Substitutions in an antibody Fv against tubulin-specific chaperone A

The target was tubulin-specific chaperone A from Wallemia: MDYDRQLKIREGVVRRLTKELAMYKEEVEQGEVALSKISDSEDNAEWRRGYQGKLIDESKKLVLDTQQRLSSAEKQLNELRKD

The starting Fv, with its heavy chain (HC) and light chain (LC) each numbered sequentially, was: VH: QVQLVQSGAEVKKPGSSVKVSCKASGGTFRLYVLSWVRQAPGQGLEWMGWIRPVSGLTNYAQKFQGRVIITADESSNTAYMELNSLKSEDTAVYYCAKEGGKNDSLYSMLIEPYIEIWGQGTMVTVSS VL: DIVLTQTPLSLPVSLGDQASISCRSSQSLLNYFGYTLLHWYLQKPGQSPKLLIYKVSDRASGVPDRFSGSGSGTDFTLKISRVEAEDLGVYFCSQNLYPGNGTFGAGTKLELK

Predicted starting complex, target first:
């Protein structure tokens, strides 16, 4: 596989992961806002908070996983450019 | 264009299981939210559960909890719904469906959960 | 569970008529972001359901403007200003206020007199 094609692939991976990381971070922020707006006076408040918490936890895990994948992708891109 | 293509019709005996596939094309499969909805003959629509392929996170309607397993395979862009311990009441058309929203992110589950794209349906007949 | 009650269950019409279908929810469908999560689908014979209206009044892509949705609180209406032959089928309202807890109305069959 020639250098120019490998470079475009690795740059594309970095670009995609960077965009996804930003989206997951925003979802964490929006999820926490939604959680804070659930009123104690609602009949199903505890269920709603539990469900919203589950979604926030997933987004937080995706932030961490995506940060690791992005770091690895940036390292692979840098290794290609050194050669 | 997003398209969802399901596996073919199946005839099953009571007590057995069925696994229906749903292959996606177009868009970014890992970022989808895919739902399964069924419709018994001459009846309305019944939501069963959903999956987020990026994480494998699922949620099942209480009626199906313990009998349904929804999975996704990112390498083949295919989701699966397995329904166990089949009864005659499970005779229905089973649809996979993509939830919509303003983007491909998980944002639509928090903001605008609605079904946008439907598969063609898979008839599952349970008879003795 | 959130119950959606559609009326009527059958609506006979002549082509060119105005049609009106009601959906009533057992509770508010307003989410924390200010959206009311009530949607309308049309299922033609032998076909999958297709999205017509989402969030009460927003038309899905390619849906003609003779379809309109309205409502507030727990009472919602789908109107067709001039029924065409392609509009015949079963109309479902749907809610998905809490993902994983979605429900559908029983359906309204729009059919020729």
């Amino acid at each position: 596989m020639d250098y120019d094609r490998q470079l475009k692939i690795r740059e594309g991976v970095v670009r995609r992961l960077t965009k996804e990381l930003a989206m997951y971070k925003e979802e964490v922020e929006q999820g926490e806002v939604a959680l804070s707006k659930i009123s104690d006076s609602e009949d199903n408040a505890e269920w709603r908070r539990g469900y919203q918490g589950k979604l926030i936890d997933e987004s937080k895990k995706l932030v961490l996983d995506t940060q690791q994948r992005l770091s690895s992708a940036e390292k692979q891109l840098n290794e290609l450019r050194k050669d | 264009q997003v398209q969802l293509v399901q596996s073919g019709a199946e005839v099953k005996k009571p007590g057995s299981s069925v696994k229906v596939s749903c292959k996606a094309s177009g868009g970014t499969f890992r970022l989808y939210v895919l739902s399964w909805v069924r419709q018994a003959p001459g009846q309305g629509l019944e939501w069963m559960g959903w999956i987020r392929p990026v994480s494998g996170l699922t949620n099942y309607a209480q009626k199906f909890q313990g009998r349904v397993i929804i999975t996704a395979d990112e390498s083949s862009n295919t989701a699966y719904m397995e329904l166990n311990s089949l009864k005659s009441e499970d005779t229905a058309v089973y649809y996979c469906a993509k939830e919509g929203g303003k983007n491909d992110s998980l944002y639509s589950m928090l903001i605008e959960p609605y079904i946008e794209i439907w598969g063609q349906g898979t008839m599952v007949t349970v008879s003795s | 569970d959130i119950v959606l009650t559609q009326t009527p269950l059958s609506l006979p019409v002549s082509l060119g008529d105005q049609a009106s279908i009601s959906c009533r929810s057992s509770q508010s469908l307003l989410n924390y972001f200010g959206y009311t999560l009530l949607h309308w689908y049309l299922q033609k014979p032998g076909q999958s359901p297709k999205l017509l209206i989402y969030k009460v009044s927003d038309r899905a892509s390619g849906v003609p403007d003779r379809f309109s949705g309205s409502g507030s609180g727990t009472d919602f209406t789908l109107k067709i200003s001039r029924v065409e032959a392609e509009d015949l089928g079963v109309y479902f309202c749907s809610q998905n206020l809490y993902p994983g807890n979605g429900t559908f109305g029983a359906g309204t069959k729009l059919e020729l007199k």

All structures and binding outcomes here were predicted by computer rather than measured.

The first step changed HC Leu106 to Arg in CDR-H3 and was predicted to diminish binding. The leucine had rested against target Glu27 and hydrogen bonded to it through the backbone. Arginine might seem a natural partner for glutamate, but the variant could not be placed reliably on the target. Leucine stayed, perhaps because packing mattered more here than charge.

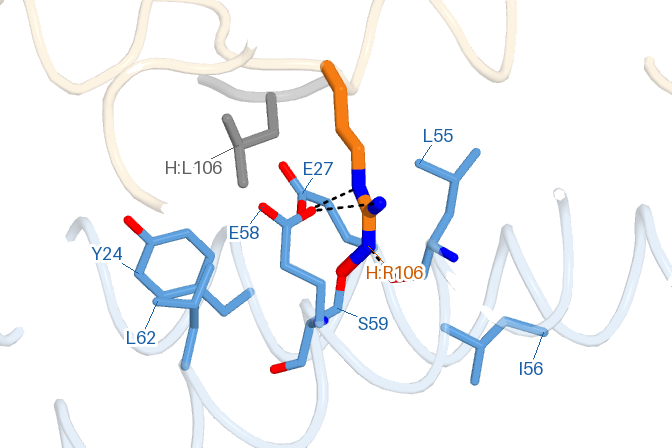
HC Leu106 to Arg near target Tyr24, Glu27 and Leu55, with the old side chain gray, the new one orange and target residues blue. Dashes in these pictures mark polar contacts in a single prediction; some don't hold up in repeat predictions, and the text doesn't count them.

Changing HC Arg52 to Lys in CDR-H2 together with HC Ile111 to Leu in CDR-H3 was predicted to be severely damaging. Arg52 had formed a salt bridge with target Glu58, while Ile111 only grazed target Gln30. No dependable bound structure emerged. Lysine may have lacked arginine's reach, but the two effects could not be separated, and both substitutions were dropped.

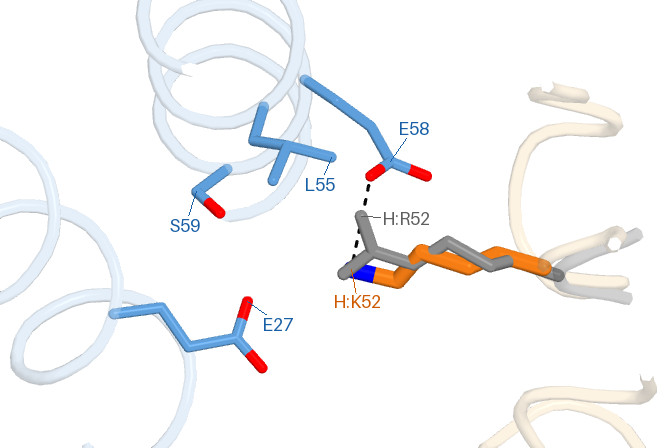
HC Arg52 to Lys beside target Glu27, Leu55 and Glu58.

With HC Leu57 to Phe in CDR-H2, predicted affinity increased, and this became the best design so far. Both residues lay against target Lys54 and Glu58, whose side chains offer nonpolar stems beneath their charged tips. Since the partners were unchanged, phenylalanine may simply have fitted that surface better than leucine.

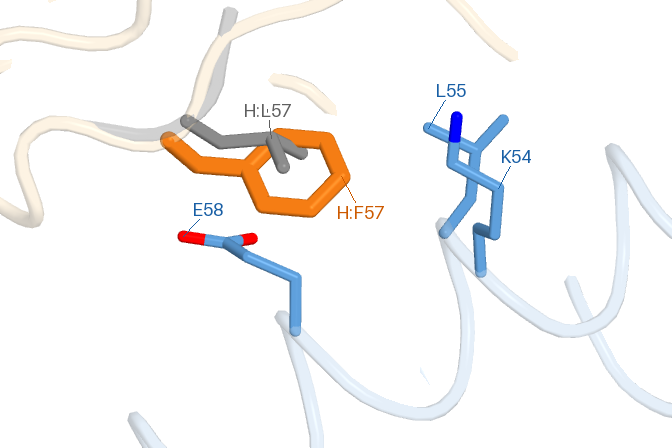
HC Leu57 to Phe beside target Lys54, Leu55 and Glu58.

In the same loop, HC Val54 to Leu sharply decreased predicted affinity. Valine had made a hydrophobic contact with target Leu62, and the variant had no trustworthy placement. The site may have had little room for a longer, differently branched side chain, and valine was retained.

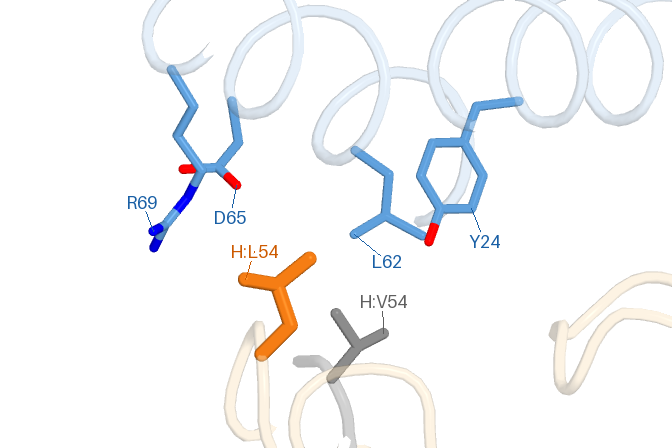
HC Val54 to Leu near target Tyr24, Leu62 and Asp65.

The next step paired LC Tyr32 to Trp in CDR-L1 with LC Tyr98 to Phe in CDR-L3 and was predicted to be damaging. Position 32 shifted from target Lys37 to target Ala34 and Arg48. Phe98 still lay against target Trp47 and Arg48 but, lacking a hydroxyl, lost the hydrogen bond to Arg48. Other losses included the backbone hydrogen bond from LC Pro99 to target Tyr51 and the contact of HC Trp50 with target Leu55. Neither substitution could be blamed alone, and neither was kept.

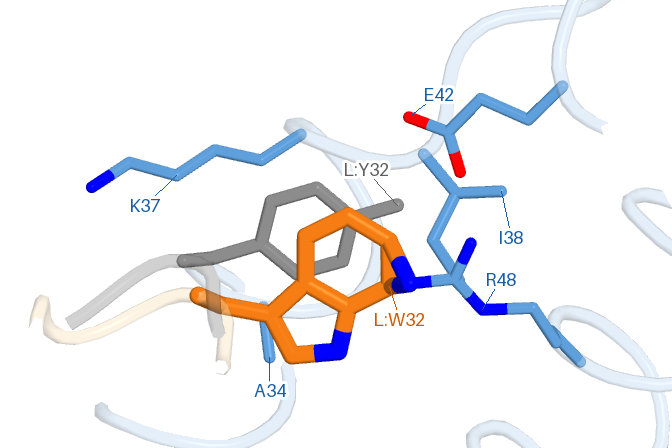
LC Tyr32 to Trp near target Ala34, Lys37 and Arg48.

HC Leu31 to Gly in CDR-H1 was predicted to diminish binding and was set aside. Leucine had only brushed target Glu20 and Tyr24, and glycine made no lasting contact. HC Arg52 also lost its salt bridge to target Glu58, and LC Asn101 parted from target Trp47. Glycine's flexibility may have loosened the loop, with effects beyond its own site.

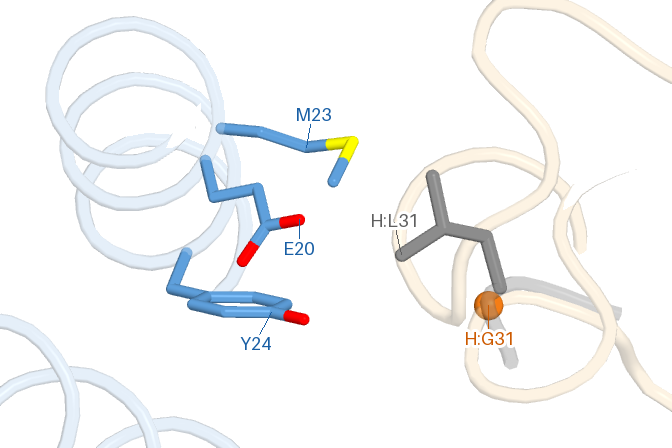
HC Leu31 to Gly near target Glu20, Met23 and Tyr24.

Together, HC Asn59 to Ser in CDR-H2 and HC Leu110 to Ile in CDR-H3 were predicted to be tolerated. Serine settled against target Tyr51, which asparagine had touched only lightly. Isoleucine kept the contact with target Glu27 but gave up target Leu55, and HC Tyr107 lost its packing with Glu27. Gains and losses may have cancelled, and the best design so far was unchanged.

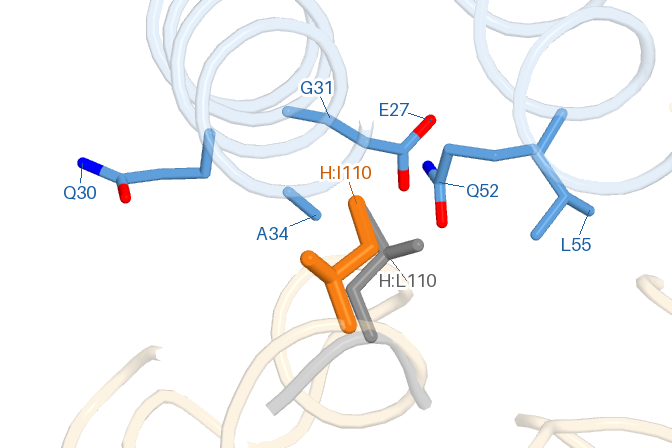
HC Leu110 to Ile near target Glu27, Gln30 and Leu55.

Predicted affinity fell steeply with HC Phe57 to Lys. The ring had covered target Lys54 and Glu58, whereas the variant's binding position was uncertain. Lysine could in principle pair with Glu58, but it probably sacrificed nonpolar packing and brought like charge close to Lys54. Phenylalanine remained.

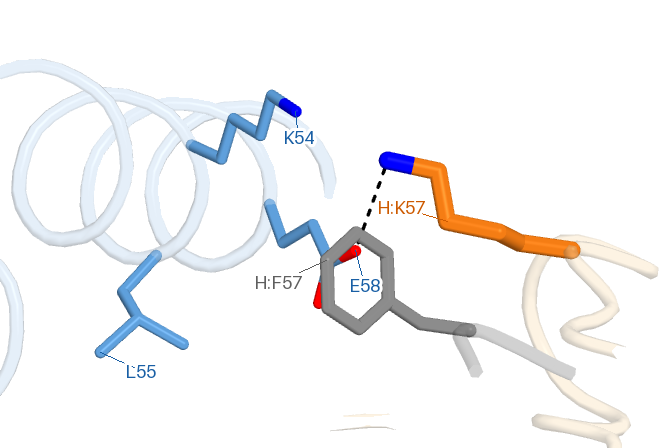
HC Phe57 to Lys beside target Lys54, Leu55 and Glu58.

HC Glu99 to Pro, at the base of CDR-H3, was predicted to boost binding and was carried forward. Neither residue made steady contact with the target, so any benefit was probably indirect, through loop shape or the removal of a charge. LC Pro99 gained contact with target Leu55. The salt bridge from HC Arg52 to target Glu58 disappeared, suggesting that this pairing was dispensable.

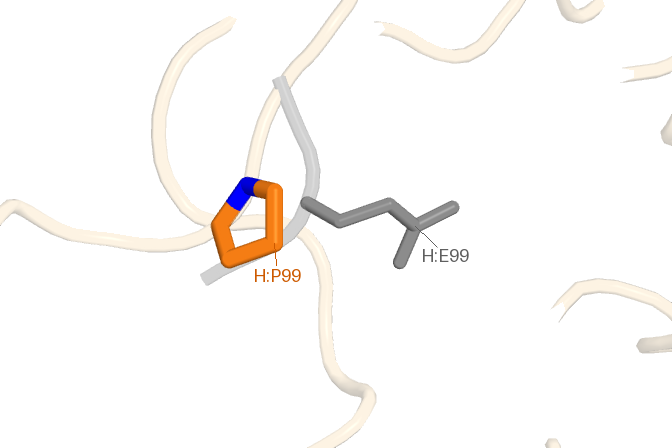
HC Glu99 to Pro, with no target residue close enough to draw.

Combining HC Tyr114 to Gly in CDR-H3 with LC Gly102 to Met in CDR-L3 was predicted to be advantageous, and both entered the best design so far. Neither position engaged the target steadily before or after, and HC Tyr107 lost its packing against target Glu27. The contacts did not explain the gain or show which substitution caused it.

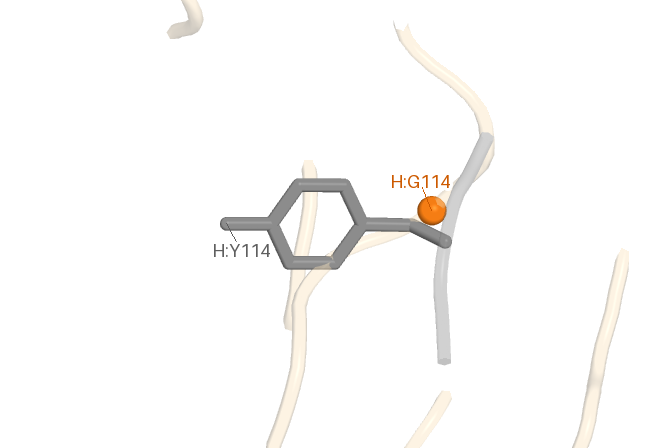
HC Tyr114 to Gly, with no target residue near enough to show.

HC Asn59 to Lys was predicted to diminish binding greatly and was discarded. Lysine touched target Tyr51 as asparagine had, but the hydrogen bond from HC Trp50 to that tyrosine was lost. Since serine had been tolerated in a pair, the likely difficulty was lysine's length or its positive charge near target Lys54.

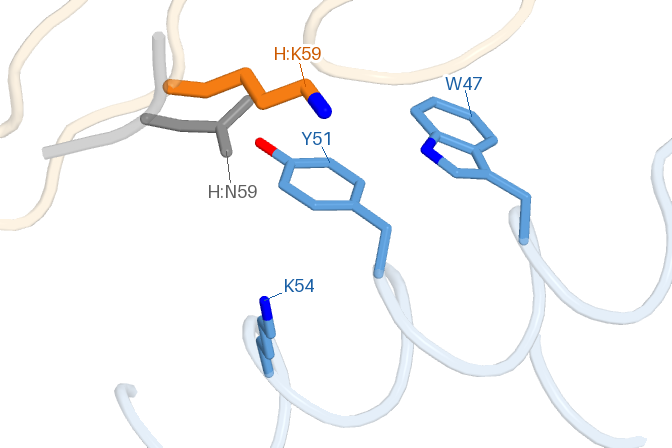
HC Asn59 to Lys near target Trp47, Tyr51 and Lys54.

HC Arg30 to Met in CDR-H1 brought a large decrease in predicted affinity. Arginine had formed a salt bridge with target Glu20, despite lying near the positive target residues Arg16 and Arg69. The methionine variant gave no reliable complex. The salt bridge apparently outweighed the repulsion, and arginine was kept.

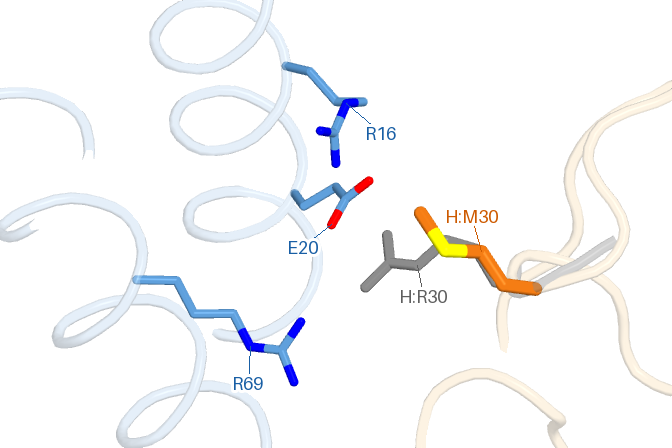
HC Arg30 to Met, overlaid on the earlier design's pose, with target Arg16, Glu20 and Arg69.

In CDR-H3, HC Pro113 to Gly with HC Ile115 to Tyr was predicted to boost binding, and the pair was adopted. Neither site held a steady target contact in either form. However, HC Tyr107 traded target Glu26 for Glu27 and Gly31, HC Ser55 reached target Leu62, and HC Ser105 left target Glu27. The pair may have changed how the loop presented its tip.

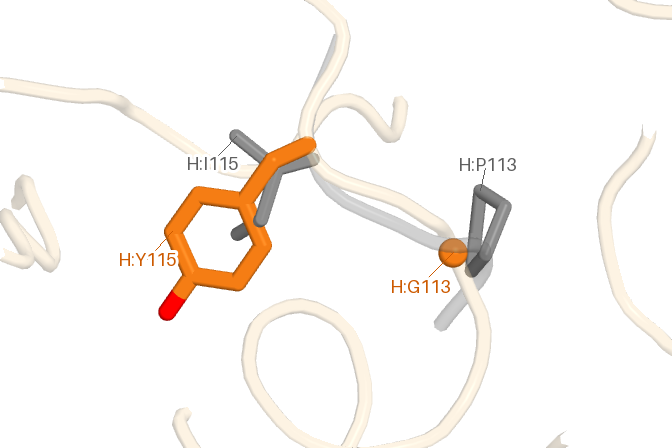
HC Pro113 to Gly and HC Ile115 to Tyr, with no target residue within drawing range.

HC Phe57 to Ile left predicted affinity about the same, so phenylalanine stayed. Isoleucine preserved the contacts with target Lys54 and Glu58 but lost the ring's contact with target Leu55, while HC Thr58 gained a backbone hydrogen bond to Lys54. In this background, a suitably shaped hydrophobic residue seemed sufficient without an aromatic ring.

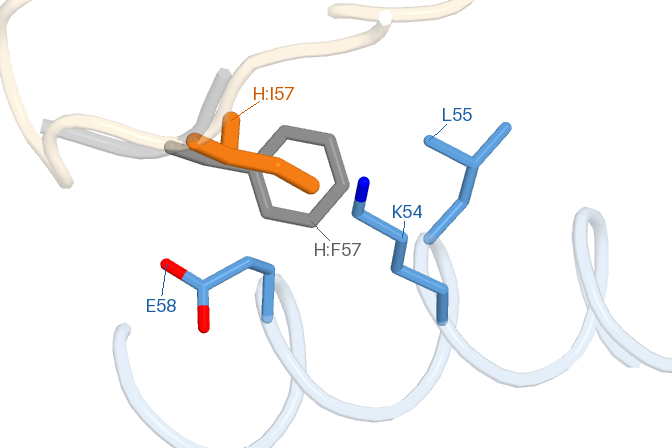
HC Phe57 to Ile beside target Lys54, Leu55 and Glu58.

LC Tyr32 to Lys was predicted to be tolerated but was not carried forward. Tyrosine had lain against target Lys37, Ile38, Glu42 and Arg48, hydrogen bonding to the last two. Lysine contacted target Ala34, Lys37 and Ile38, made backbone hydrogen bonds with Lys37 and formed a salt bridge with Glu42. Repulsion from nearby target Arg48 may have offset these gains.

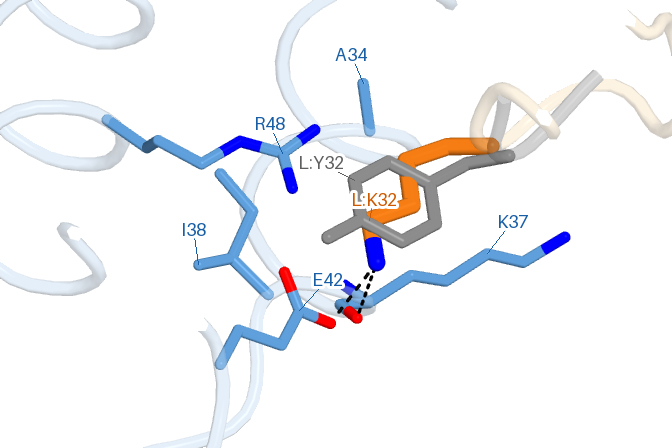
LC Tyr32 to Lys near target Lys37, Glu42 and Arg48.

The best design overall carried HC Leu57 to Phe, Glu99 to Pro, Pro113 to Gly, Tyr114 to Gly and Ile115 to Tyr, along with LC Gly102 to Met. Its interface was modelled with confidence, and it was predicted to bind far better than the start.

Its sequence was: VH: QVQLVQSGAEVKKPGSSVKVSCKASGGTFRLYVLSWVRQAPGQGLEWMGWIRPVSGFTNYAQKFQGRVIITADESSNTAYMELNSLKSEDTAVYYCAKPGGKNDSLYSMLIEGGYEIWGQGTMVTVSS VL: DIVLTQTPLSLPVSLGDQASISCRSSQSLLNYFGYTLLHWYLQKPGQSPKLLIYKVSDRASGVPDRFSGSGSGTDFTLKISRVEAEDLGVYFCSQNLYPGNMTFGAGTKLELK

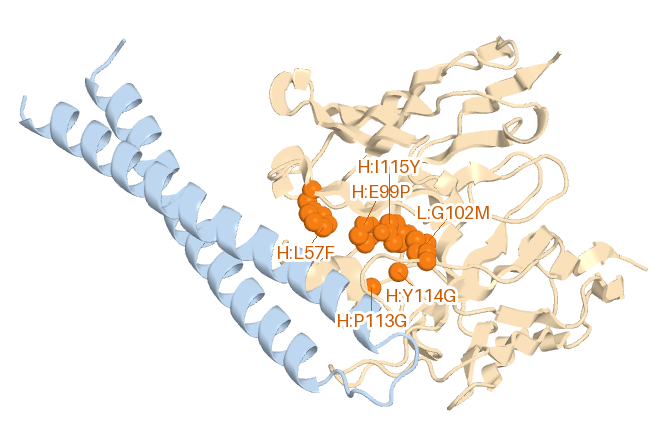
The final complex, with the target pale blue, the binder pale orange and side chains that differ from the start as orange spheres.

The predictions favored a binder that laid nonpolar and aromatic side chains along the target's helices. These included Phe or Ile at HC 57 against target Lys54 and Glu58, compact HC Val54 against target Leu62, and HC Leu106 and Tyr107 around target Glu27. Target Tyr51 was held by hydrogen bonds from HC Trp50 and the LC Pro99 backbone, with a small polar residue at HC 59 alongside. LC Tyr98 covered target Trp47 and Arg48, while LC 32 accepted Tyr or Lys facing target Glu42. Arginine was favored at HC 30, opposite target Glu20, and possibly at HC 52, which ended in a salt bridge with target Glu27.

The predictions disfavored positive side chains at HC 57, 59 and 106, leucine at HC 54 and glycine at HC 31. A nearby glutamate on the target was not enough reason to add a positive charge. Most of the steps that raised predicted affinity instead involved the base of CDR-H3, at positions with no steady contact with the target.